Q: The target is a Zn-ribbon domain-containing OB-fold protein: MFTRDAFVGWLQEKKLMGARCGKCGQVYLPPRPYCPSCRSSEMEWHELSGRGEVAAFTAVHVAPTFMEKQGFGRGKPYATAVVRLQEGPGISARLVGVDAARPEEIKVGTQVEVDFLEVEAEGGKQVDLAFRPAT

The starting antibody Fv, with heavy (HC) and light (LC) chains each numbered sequentially, is: VH: EVQLVESGGGLVQPGGSLRLSCAASGFISDFGDESWVRQAPGKGLEWVSLIFYKGGNTYYADSVKGRFTISRDNSKNTLYLQMNSLRAEDTAVYYCAREPWFPILEYSIVWGQGTLVTVSS VL: DIQMTQSPSSLSASVGDRVTITCQASQDIDDYLNWYQQKPGKAPKLLIYDASHLATGVPSRFSGSGSGTDFTFTISSLQPEDIATYYCQQDYDVYLTFGQGTKVEIK

A: All structures and binding outcomes here are predictions from modeling, not measurements.

Q: The first trial is LC D30I, in CDR-L1, where the aspartate rests against target M1. What does it do to predicted affinity?

A: Raises it, so the change joins the parent sequence. The isoleucine contacts target P33, and this nonpolar patch probably suits a hydrocarbon better than a charge.

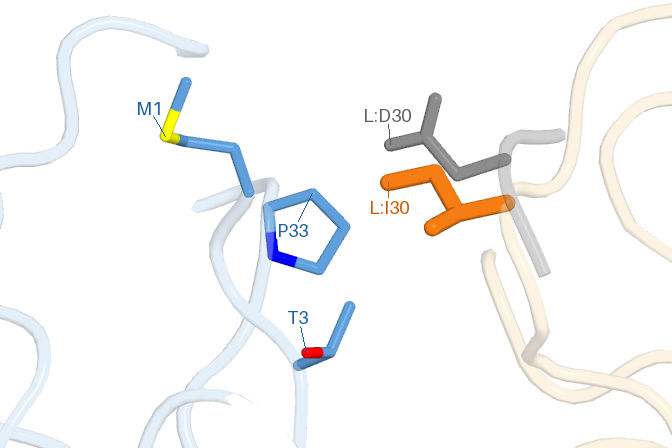
LC D30I near target M1, T3 and P33, with the old side chain gray, the new one orange and target residues blue. Only one of the repeated predictions is pictured each time, with dashes for its possible hydrogen bonds; some don't hold up in repeat predictions, and the text doesn't count them.

Q: HC K54, in CDR-H2, hydrogen-bonds to target Q26 and the V27 backbone. Is K54L predicted to be affinity-enhancing, affinity-reducing or neutral?

A: Affinity-enhancing, and it carries forward. The pose shifts, and leucine settles against target strand residues V82, R84 and G90. Burying nonpolar surface and removing a positive charge near that arginine may outweigh the lost bonds.

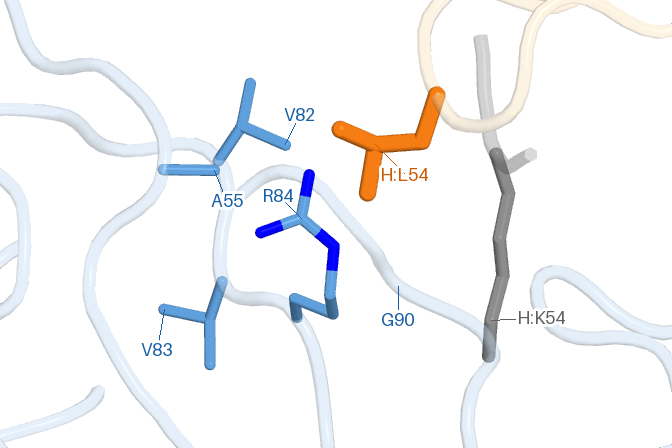
HC K54L near target V82, R84 and G90, with the old binder overlaid on the new pose.

Q: HC F102, in CDR-H3, only grazes target S92. F102L: keep or toss, by predicted binding?

A: Either; binding is about the same, and the parent sequence stands. Leucine reaches target R4 and F7 without clear benefit, suggesting the ring is dispensable.

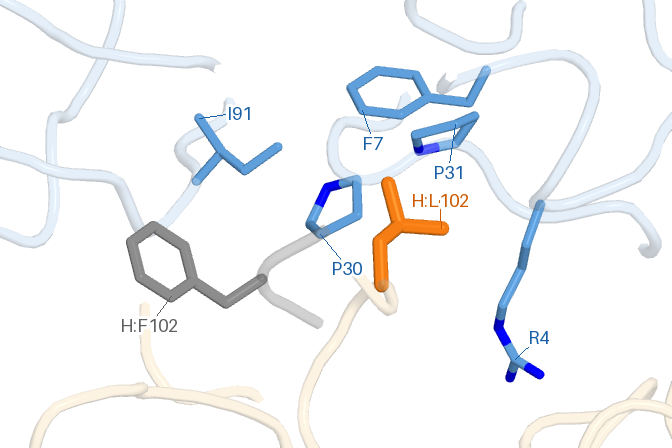
HC F102L near target R4 and F7, with the old binder overlaid on the new pose.

Q: LC Y32, in CDR-L1, lies against target T3, R4 and P33. Is Y32L predicted to improve on the parent sequence?

A: No, it is a step backward. Leucine retains only target P33, probably because it lacks the reach to bridge that loop and the target's N-terminus.

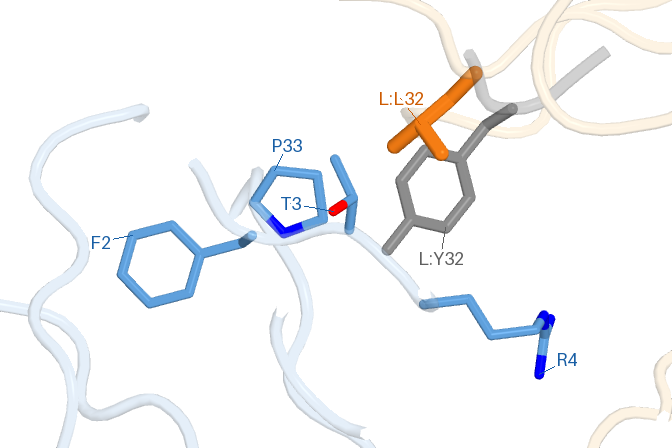
LC Y32L near target T3, R4 and P33.

Q: Next come HC I28P, S29Y and Y59G together. In CDR-H1, I28 brushes target T58 and V60, and S29 has a backbone hydrogen bond with target T80; Y59, in CDR-H2, covers target P36. Is predicted binding diminished?

A: Yes, diminished. In a shifted pose, the proline meets target A56, while the new tyrosine and glycine find no lasting contact. Uncovering target P36 may hurt, but no change can be blamed alone.

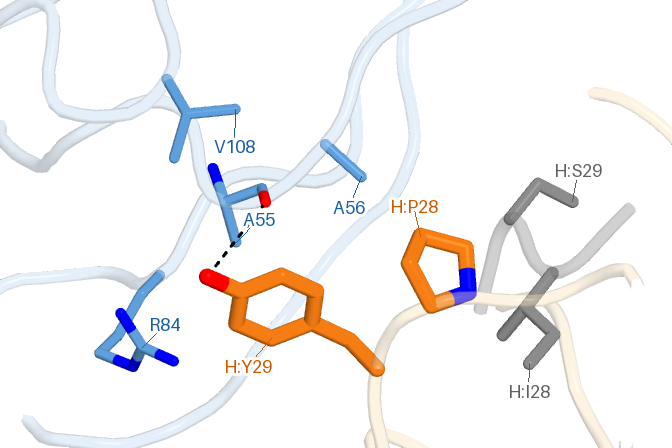
HC S29Y and I28P near target A55, A56 and R84, with the old binder overlaid on the new pose.

Q: Another trial combines HC S29Y, LC H53T and LC V94A. The serine bonds with target T80, the CDR-L2 histidine skims target D5, and the CDR-L3 valine touches target P36. What happens to predicted affinity?

A: It drops sharply. The pose moves and the tyrosine finds target V60, but both smaller LC residues lose touch. S29Y has now appeared in two setbacks, though never in isolation.

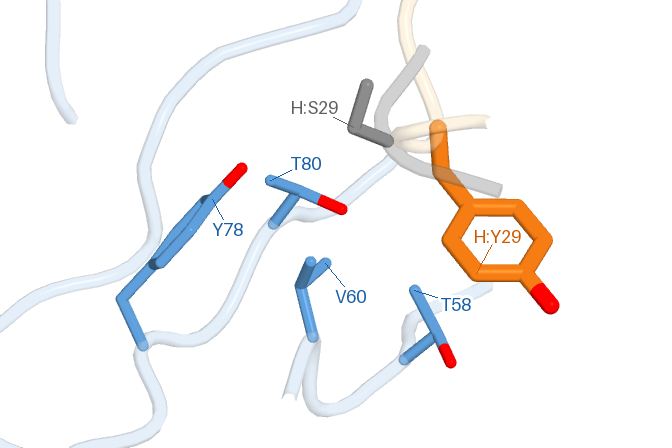
HC S29Y near target T58, V60 and T80.

Q: In the parent sequence, LC I30 now sits against target M1. How would you classify the prediction for I30W?

A: Strongly affinity-reducing. Tryptophan still touches target M1, but target R4 loses its contacts with LC Y32 and D50 and its salt bridge to LC D91. The bulky ring probably disturbs the surrounding fit.

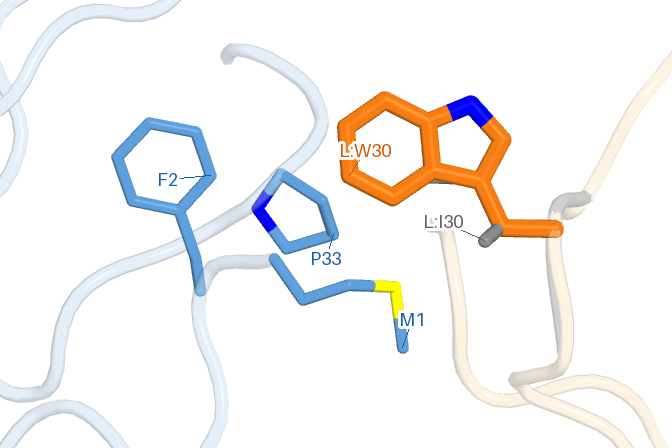
LC I30W near target M1, F2 and P33, with the old binder overlaid on the new pose.

Q: And LC I30V, at that same contact with target M1: keep or toss?

A: Toss; predicted binding worsens. Valine still meets target M1, while HC P103 loses target F7. The contacts explain little, but isoleucine may fill this spot best, with valine too small and tryptophan too large.

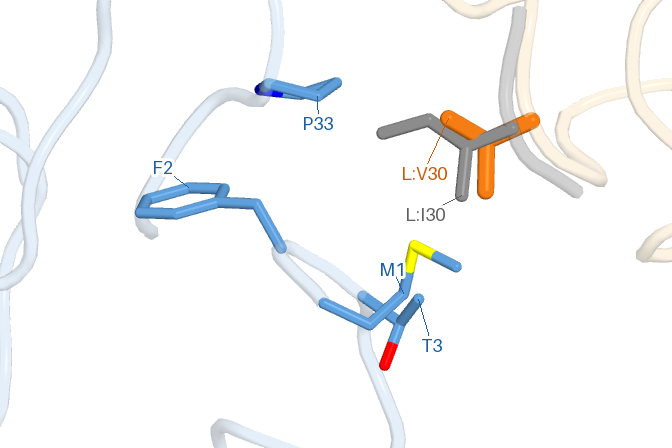
LC I30V near target M1, F2 and P33.

Q: HC F27, in CDR-H1, leans on target V60 and V62. Is F27L a predicted improvement?

A: No, roughly equal, so the parent sequence stays. Leucine only brushes target T58 and A59, suggesting that the ring adds little in this pose.

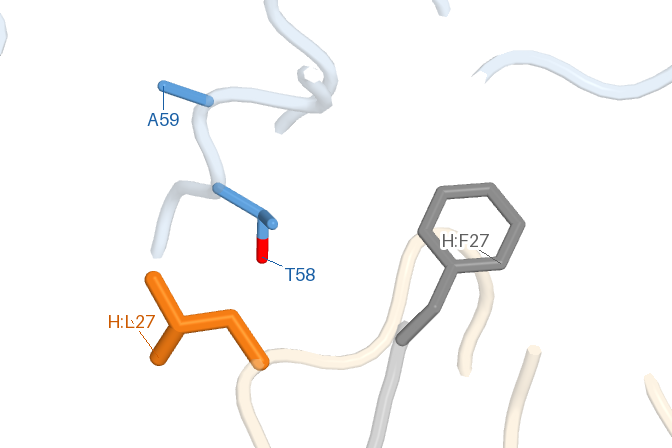
HC F27L near target T58 and A59, with the old binder overlaid on the new pose.

Q: HC S29T alone alters the serine bonded with target T80. Is predicted binding diminished?

A: No, it is about level, and the serine stays. Threonine preserves the backbone bond and adds contact with target V60; it is probably similar enough to fit the same way.

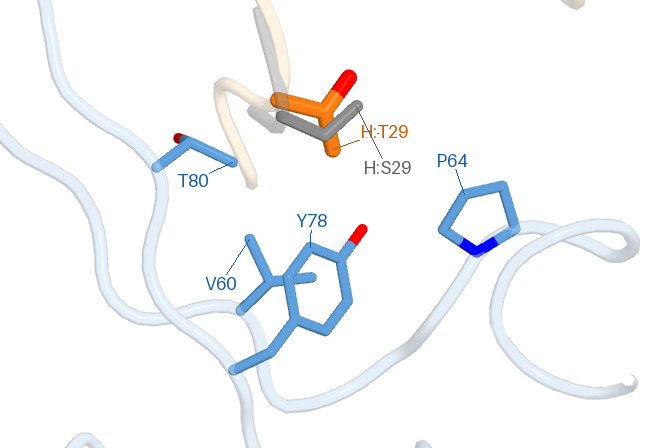
HC S29T near target V60 and T80.

Q: Now take HC S29N, HC Y53V and LC Y92L. Besides the serine's bond with target T80, Y53 in CDR-H2 touches target V82, and Y92 in CDR-L3 touches target P33 and Y34. What does this do to predicted affinity?

A: Lowers it greatly. The pose shifts, asparagine takes up a backbone bond with target S92, valine loses contact, and leucine keeps both partners. LC Y32 and D91 also release target R4, as with I30W. That loss may matter, though the changes cannot be separated.

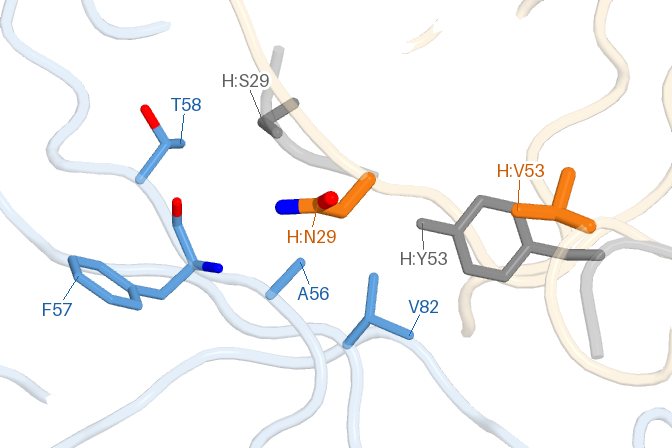
HC S29N and Y53V near target A56, F57, T58 and V82, with the old binder overlaid on the new pose.

Q: HC I104, in CDR-H3, contacts target L129. In CDR-L3, LC D93 touches target Y34 and forms a salt bridge with target R39, while LC V94 touches target P36. Classify the prediction for HC I104V with LC D93T and V94P.

A: Affinity-enhancing; all three join the parent sequence. Valine keeps target L129, threonine gives up the salt bridge, and proline lies against target Y34. The pose shifts, bringing HC F27 onto target A56, F57 and T58. Proline may stiffen its loop favorably, but the credit belongs to the set.

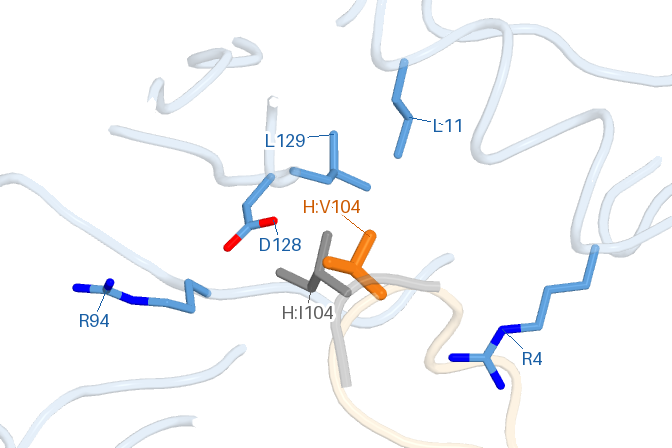
HC I104V near target L11, R94 and L129.

Q: Consider HC F52V, HC Y53S and LC Y32H. F52, in CDR-H2, covers target R32, Y34 and P36. Y53 now touches target P89 and hydrogen-bonds to the target backbone at L29 and G90. Y32 bonds to the target F2 backbone and contacts target F2, T3 and P33. Keep or toss?

A: Toss; predicted binding is far worse. Valine retains only target P36, serine loses contact, and histidine holds just the backbone bond and target P33. Shrinking three aromatics together probably sacrifices too much packing.

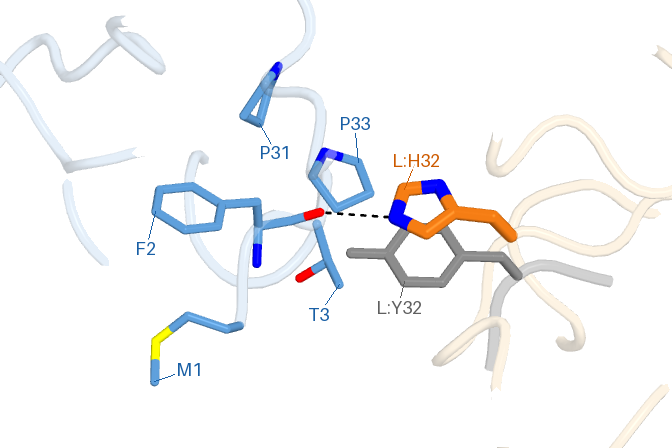
LC Y32H near target F2, T3 and P33.

Q: LC Y32M alone replaces that tyrosine spanning target F2, T3 and P33. Is it predicted to improve on the parent sequence?

A: No, it is a large step backward. The pose shifts, and methionine keeps only target P33. Like leucine, it lacks the broad ring and hydroxyl that seem to suit this site.

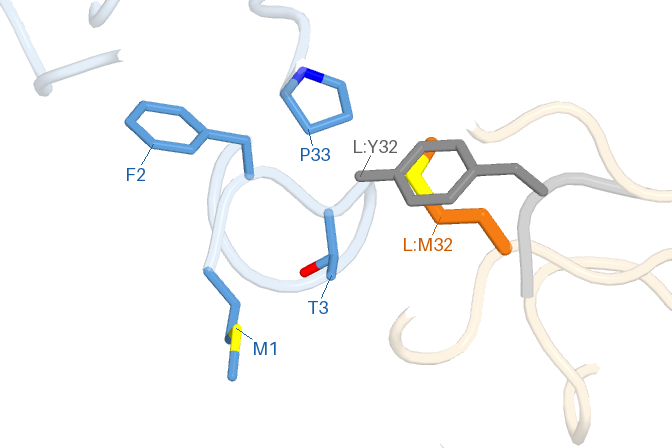
LC Y32M near target F2, T3 and P33.

Q: Which design is best overall?

A: The one carrying HC K54L and I104V with LC D30I, D93T and V94P. It is predicted to bind far better than the start, with a confidently modeled interface: VH: EVQLVESGGGLVQPGGSLRLSCAASGFISDFGDESWVRQAPGKGLEWVSLIFYLGGNTYYADSVKGRFTISRDNSKNTLYLQMNSLRAEDTAVYYCAREPWFPVLEYSIVWGQGTLVTVSS VL: DIQMTQSPSSLSASVGDRVTITCQASQDIIDYLNWYQQKPGKAPKLLIYDASHLATGVPSRFSGSGSGTDFTFTISSLQPEDIATYYCQQDYTPYLTFGQGTKVEIK

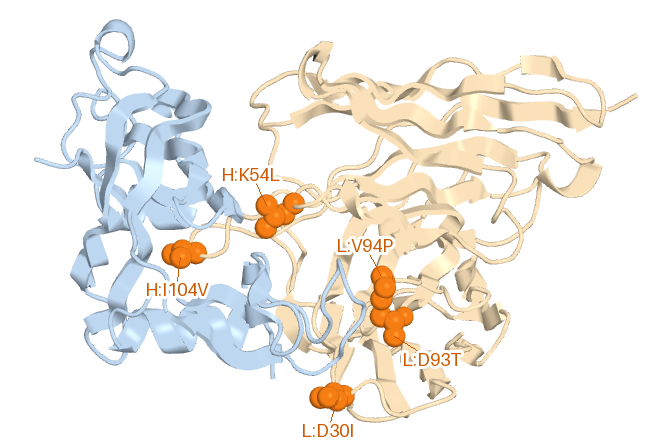
The whole final complex, with the target pale blue, the binder pale orange and changed side chains as orange spheres.

Q: What does this target want from a binder?

A: The predictions favor tyrosine at LC 32, bridging the target's N-terminus and P33, and isoleucine at LC 30 beside target M1. They favor leucine over lysine at HC 54, which ends up against target Y28, G88 and P89. HC V104 with LC T93 and P94 is favored as a set.

Aromatics at HC 52, 53 and 59 look worth keeping along the target's L29 to R39 loop, though they were changed only in combinations. In the model, HC W101 and P103 also cover target F7 and I91, and HC D33 and E99 pair with target R32; none of these was varied. HC 27 and 102 tolerated leucine, and HC 29 threonine, in an earlier pose.

The predictions disfavor aspartate, valine or tryptophan at LC 30, replacing LC Y32, and shrinking several contact residues at the cost of their packing.